# Mutations in a minibinder directed at an alphaproteobacterial aldolase

The site on this aldolase from Alphaproteobacteria posed a problem of mixed chemistry: a few nonpolar side chains lay on a largely helical surface crowded with charges. A binder had to cover the former while leaving the latter paired or in water. All structures and binding effects described here were predicted by computation, and none was measured.

Target sequence, possibly one domain of the protein: MNTFDERKKGFESKYQRDQEVEFKVRANRNKLLAQWAAEILNPENIDEYIKEVRVSDLEKPGDDDIIDKLINDFEKKSVNISKEEIINKIELFESEARSIVSKQS

Starting minibinder, 78 residues: QEDKMEKLRELFRKLLALASKDEADLRRRLRPMMRIARRAANDNNPDDADFIKQLIEIFEVLLARLKKRRKEEKKKKQ

Computed backbone of the complex, before any changes:
Amino acid sequence: MNTFDERKKGFESKYQRDQEVEFKVRANRNKLLAQWAAEILNPENIDEYIKEVRVSDLEKPGDDDIIDKLINDFEKKSVNISKEEIINKIELFESEARSIVSKQS
Amino acid sequence: QEDKMEKLRELFRKLLALASKDEADLRRRLRPMMRIARRAANDNNPDDADFIKQLIEIFEVLLARLKKRRKEEKKKKQ
Repeated sequence: MNTFDERKKGFESKYQRDQEVEFKVRANRNKLLAQWAAEILNPENIDEYIKEVRVSDLEKPGDDDIIDKLINDFEKKSVNISKEEIINKIELFESEARSIVSKQS
Repeated sequence: QEDKMEKLRELFRKLLALASKDEADLRRRLRPMMRIARRAANDNNPDDADFIKQLIEIFEVLLARLKKRRKEEKKKKQ
């Protein structure tokens, strides 16, 4: 393997590890977000609610699906939590998730 | 943990079989998850073992959701 091939494989390996970090950050963020929502909503099965929130993010890119789910869940319980507050929590929990993931590596 | 990886692979195959053309993004998102899970299984890190269990639970919920969606689609076409 020549030096050019070694650099290409090194770049591809780092790219894959960066993707894994971003996935873990997003998974931890969604878990934190789901826990926060469950504390407010007090569902009968907290663990199942957390799973439902985490799954809501898997089918499409972006945060629209998880935001829409939380808005709907809060509206069903007559909880006055705005979309803006949900977005602020997403930003907060993403920062906390990055701290968690960096300490694991 | 090979038992957990075998379960996760089974769920992955079922999810791929149920994914429709409109859900092509789902396949693209699931494949990296399987790569991450395989790496976690090889590393013997306790945090990674819990991660595989969490993926299994998430995939089970997603599979149930897709099965329900397919049943509803068949009813609408009839």

The starting binder faced the target with helices 2 and 3. Each mutation was made in the best design so far and judged against it.

1. Much tighter binding was computed for Phe59Tyr, which was carried forward. In binder helix 3, phenylalanine had made no steady target contact, whereas tyrosine rested against target Leu58. Binder Leu62 also reached that leucine, and binder Phe51 reached target Ala27. The hydroxyl may have favored a ring position that improved nonpolar packing along the helix.

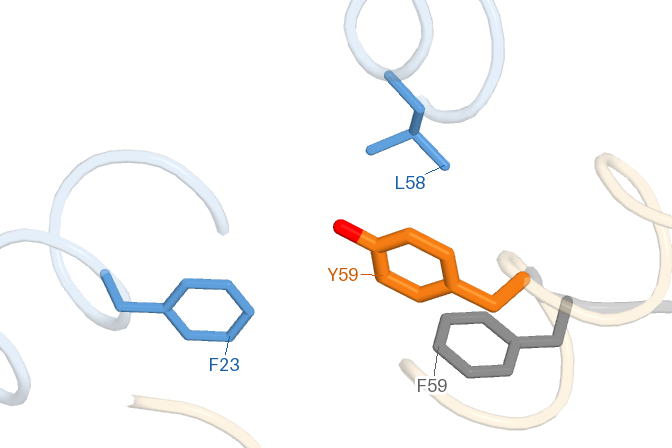
Phe59Tyr, with the old side chain in gray, the new one in orange, and target Phe23 and Leu58 in blue. The close-ups each come from a single predicted structure, whose polar contacts are dashed; the description keeps to bonds found in a majority of the models.

2. With Phe51Tyr, the modelled binder appeared to bind far less tightly. This helix 3 ring still lay against target Phe23, Lys24 and Ala27 and added hydrogen bonds to target Asn28 and Gln104, but binder Tyr59 left target Leu58. The new bonds perhaps failed to repay the cost of taking a hydroxyl out of water.

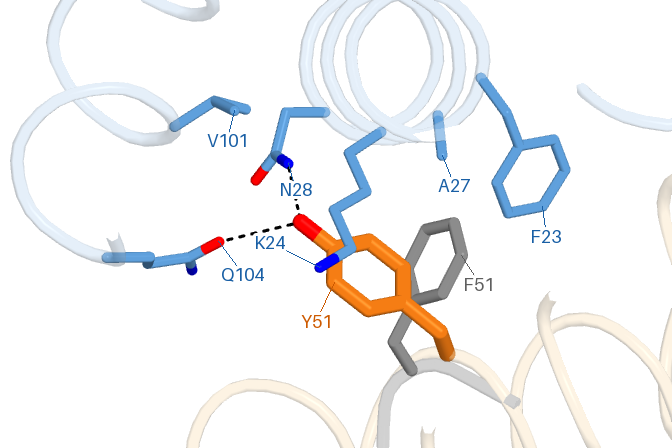
Phe51Tyr with target Phe23, Lys24, Ala27, Asn28 and Gln104.

3. The Asp22Gln variant was predicted to bind on par with the best design so far and was not kept. Aspartate in this binder loop had no steady partner on the target, and glutamine only grazed target Glu59. The position seemed too peripheral for its charge to matter much.

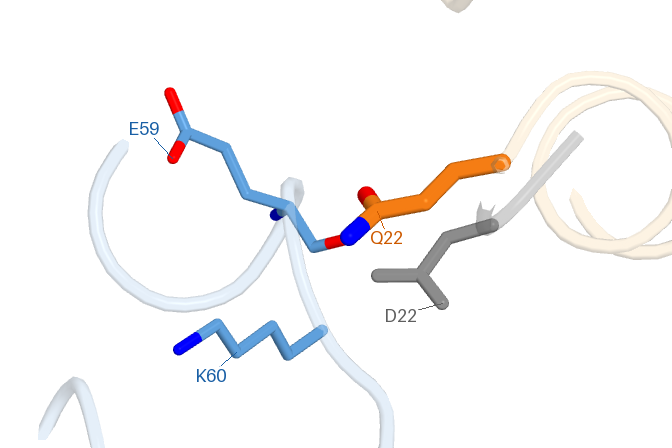
Asp22Gln with target Glu59 and Lys60.

4. Phe51His was predicted to render the binder far less potent at binding. Phenylalanine had covered target Phe23, Lys24 and Ala27, but the histidine variant could not be placed reliably, so its contacts were unknown. A smaller, more polar ring plausibly suited this nonpolar patch poorly.

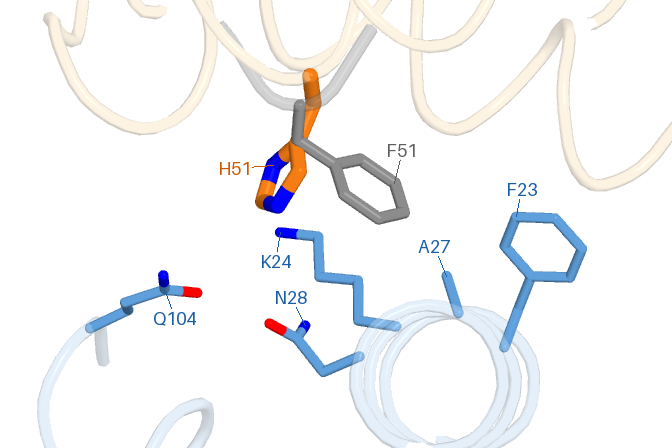
Phe51His with target Phe23, Lys24, Ala27, Asn28 and Gln104.

5. Tighter binding was computed for Ala40Leu, which was carried forward alongside Phe59Tyr. Alanine in binder helix 2 had made no lasting target contact, while leucine reached target Glu20, Phe23 and Lys24. The longer side chain probably filled space beside the aromatic ring and the hydrocarbon stems of the charged residues.

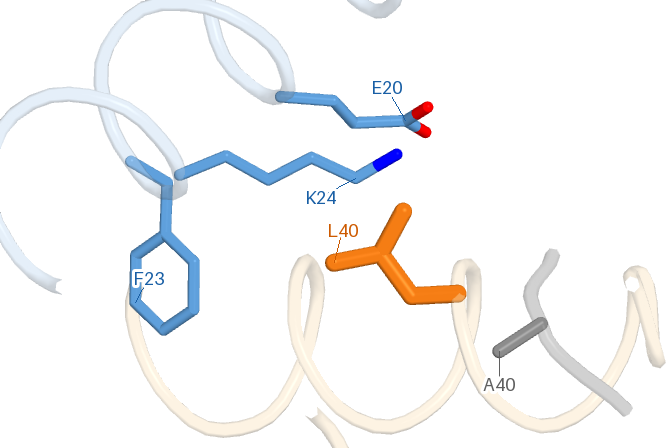
Ala40Leu with target Glu20, Phe23 and Lys24, the old binder superimposed on the new pose.

6. With Ile58Leu, the modelled binder appeared to bind about as tightly, and isoleucine was retained. Both isomers in helix 3 lay against target Lys51, Arg54 and Val55. Although some contacts elsewhere lapsed, this surface seemed to accept either branching pattern in a nonpolar side chain of that size.

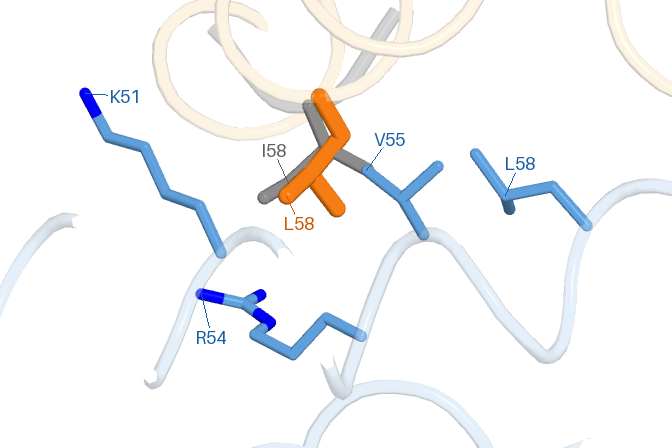
Binder Ile58Leu with target Lys51, Arg54, Val55 and Leu58.

7. The Ala37Met variant was expected to bind much more weakly than the best design so far. Neither residue at this helix 2 position steadily touched the target. Nearby, binder Ile36 lost target Gln19 and Phe23, and binder Arg39 lost its packing against target Glu20, suggesting that the added bulk displaced the helix.

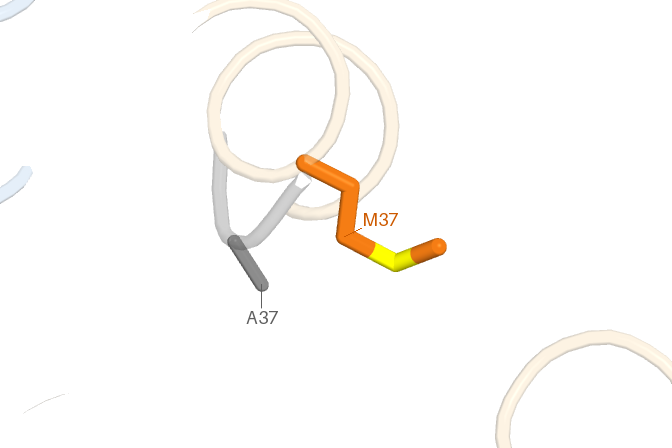
Ala37Met, with the old binder superimposed on the new pose and no target residue near enough to draw.

8. Met33Lys was predicted to make the binder less potent at binding. Methionine in helix 2 had only brushed target Phe23 and Leu58, whereas lysine lay more fully against both. Binder Asp25 meanwhile lost target Lys60 and Pro61. Placing a charge beside nonpolar groups probably cost more than the closer contact returned.

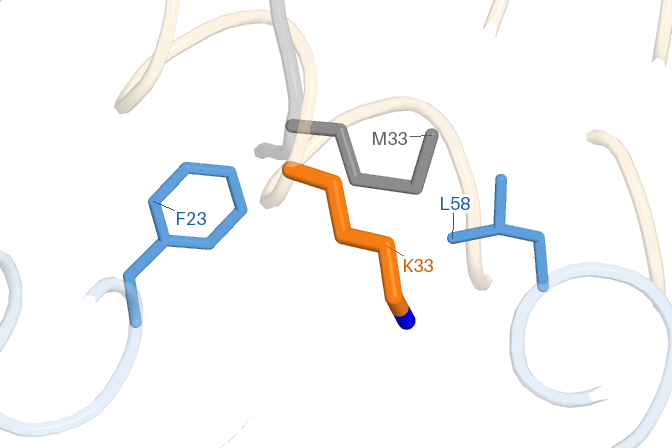
Met33Lys with target Phe23 and Leu58.

9. Much weaker binding was computed for Arg70Ala. Neither side chain at this helix 3 position had a steady target contact. Binder Glu57 lost its packing against target Lys51, and binder Arg65 its salt bridge to target Glu52, but these indirect changes did not clearly explain so large an effect.

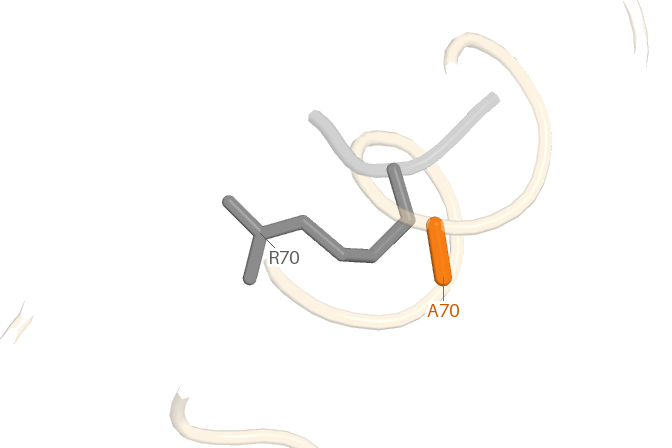
Arg70Ala, with no target residue near enough to draw.

10. With Gln54Glu, the modelled binder appeared to bind about as tightly, and the mutation was not kept. In helix 3, glutamine's hydrogen bonds to target Lys31 and Arg54 became glutamate's salt bridges. The added attraction may have been offset by the greater cost of stripping water from a carboxylate.

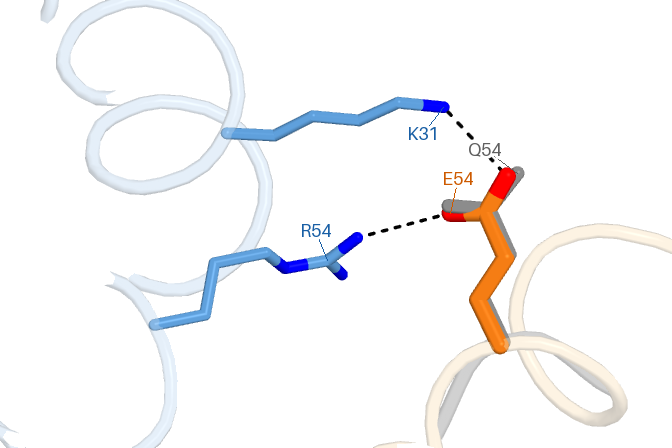
Binder Gln54Glu with target Lys31 and Arg54.

11. The Arg65Lys variant was predicted to bind on par with the best design so far, and arginine stayed. In helix 3, arginine had paired with target Glu52 and leaned on target Val55, while lysine paired with target Glu59 instead. A flexible cation could apparently use either acidic neighbor.

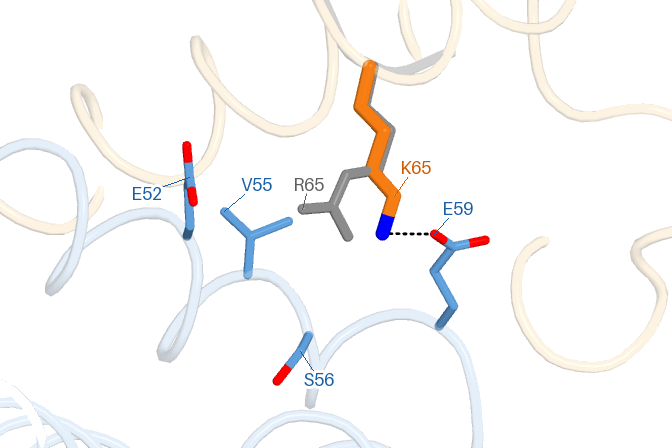
Arg65Lys with target Glu52, Val55, Ser56 and Glu59.

12. Phe51Ile was predicted to leave the binder less potent at binding. Isoleucine maintained contact with target Phe23 and Lys24 but not Ala27, and binder Gln54 lost its hydrogen bond to target Lys31. Nonpolar character seemed to replace only part of what the broad ring had supplied.

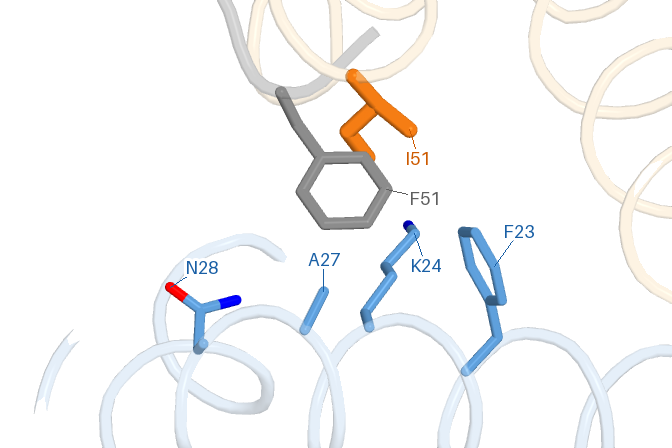
Phe51Ile with target Phe23, Lys24, Ala27 and Asn28.

13. Much weaker binding was computed for Arg39Lys. Arginine in helix 2 had lain along target Gln16 and Glu20 and formed a salt bridge with the latter. Lysine preserved only the bridge, and binder Phe51 lost target Phe23. Charge alone seemed insufficient without arginine's reach and flat guanidinium group.

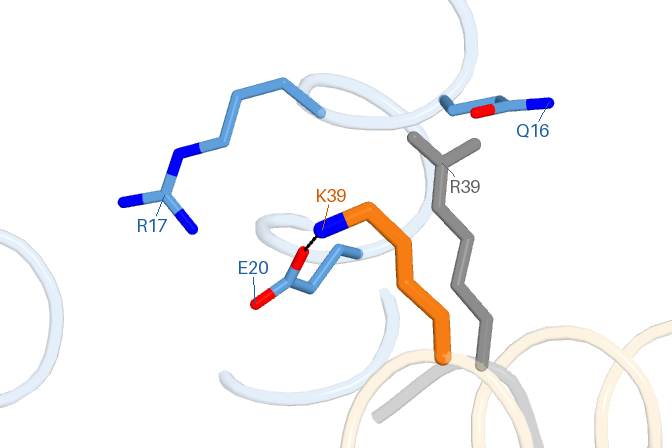
Arg39Lys with target Gln16, Arg17 and Glu20.

14. With Asp48Glu, the modelled binder appeared to bind far less tightly. Both acids in helix 3 formed a salt bridge with target Lys24. Among the losses elsewhere was the backbone hydrogen bond between binder Leu26 and target Glu59. Accommodating an extra methylene may have shifted the binder, though the local contacts offered no explanation.

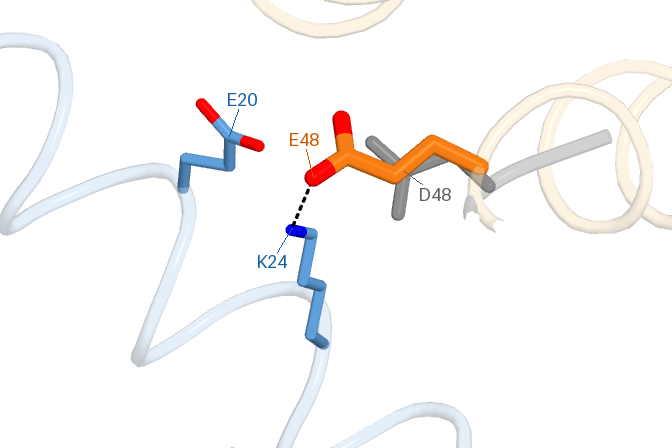
Asp48Glu with target Glu20 and Lys24.

15. The Arg65Tyr variant was expected to show much weaker binding than the best design so far. Arginine had engaged target Glu52 and Val55, whereas the placement of the tyrosine variant was too uncertain to assign contacts. Because lysine had been tolerated, the loss of a flexible positive charge was a plausible cause.

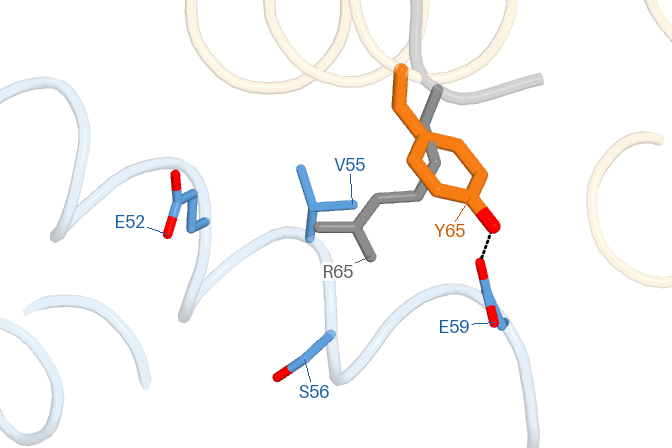
Arg65Tyr with target Glu52, Val55, Ser56 and Glu59.

16. Phe51Thr was predicted to render the binder far less potent at binding. Where phenylalanine had spanned target Phe23, Lys24 and Ala27, threonine merely skimmed Phe23. Being both small and polar, it probably combined the drawbacks of the earlier replacements at this position.

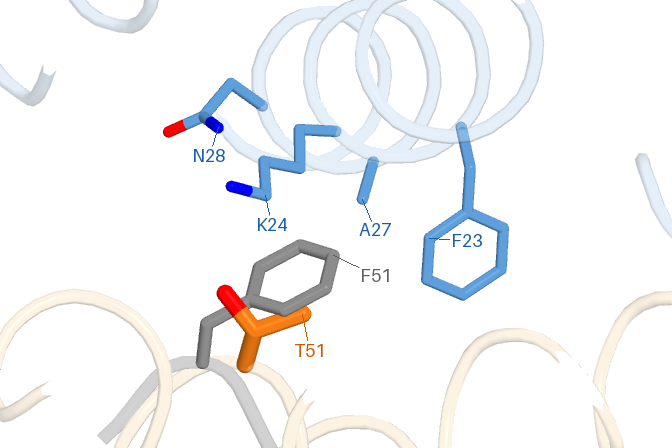
Phe51Thr with target Phe23, Lys24, Ala27 and Asn28.

17. Much weaker binding was computed for Leu40Val. Leucine's contacts with target Glu20, Phe23 and Lys24 disappeared, and valine made no steady ones of its own. Like alanine, it was apparently too short, and its branching next to the backbone may also have suited helix 2 poorly.

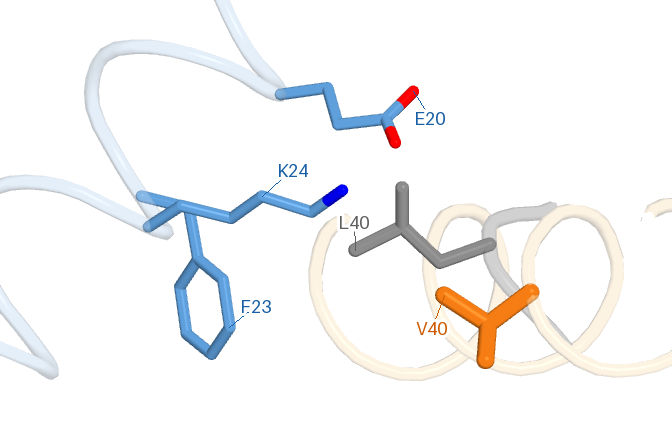
Leu40Val with target Glu20, Phe23 and Lys24.

18. With Arg39Gln, the modelled binder appeared to bind far less tightly. Glutamine gave up arginine's salt bridge to target Glu20 and made only glancing contact with target Gln16 and Glu20. Together with the lysine result, this suggested that the position needed arginine's combination of charge and shape.

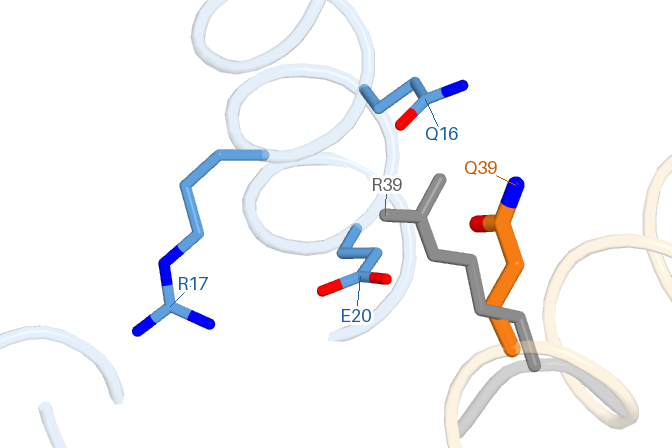
Arg39Gln with target Gln16, Arg17 and Glu20.

19. The Glu57Ala variant was predicted to bind about as well as the best design so far and was not kept. Glutamate in helix 3 had rested on target Lys51 and formed a salt bridge with it, while alanine scarcely reached it. The ion pair, perhaps screened by water, seemed to contribute little.

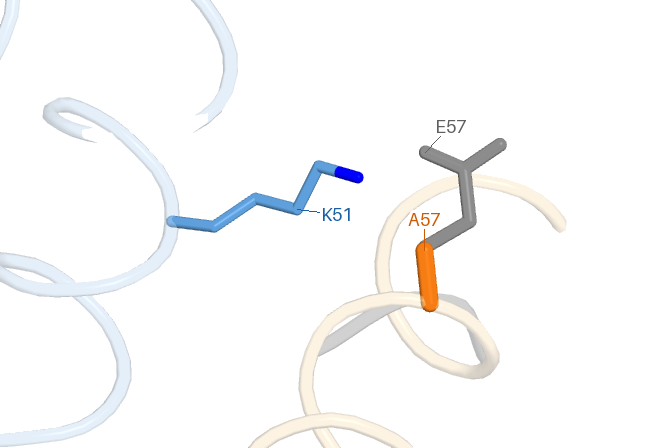
Glu57Ala with target Lys51.

The best design overall was design 5, which carried Phe59Tyr and Ala40Leu. It was predicted to bind far more tightly than the starting binder, and its interface was modelled with confidence.

Final sequence: QEDKMEKLRELFRKLLALASKDEADLRRRLRPMMRIARRLANDNNPDDADFIKQLIEIYEVLLARLKKRRKEEKKKKQ

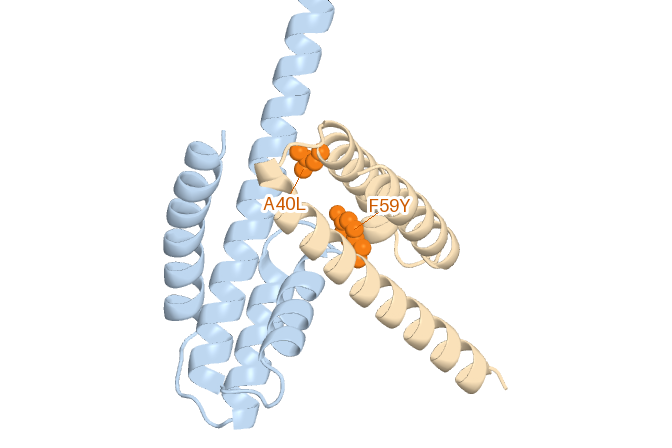
The whole final complex, with the target in pale blue, the binder in pale orange, and the side chains introduced by Phe59Tyr and Ala40Leu as orange spheres.

The predictions favored a binder that covered both nonpolar patches of the site. Around target Phe23 and Ala27, they preferred phenylalanine at binder position 51 to every replacement tried, together with a side chain of leucine's reach at position 40. Around target Val55 and Leu58, they favored tyrosine at binder position 59 and accepted isoleucine or leucine at 58.

Among the charged contacts, the predictions favored binder Arg39 against target Glu20, the short acid of binder Asp48 against target Lys24, and arginine or lysine at binder position 65 near target Glu52 and Glu59. Binder positions 22, 54 and 57 tolerated the changes in charge that were tried. The predictions argued against smaller or more polar residues at binder position 51, lysine at 33 and tyrosine at 65. They also disfavored enlarging binder Ala37 or truncating binder Arg70, even though neither residue steadily touched the target.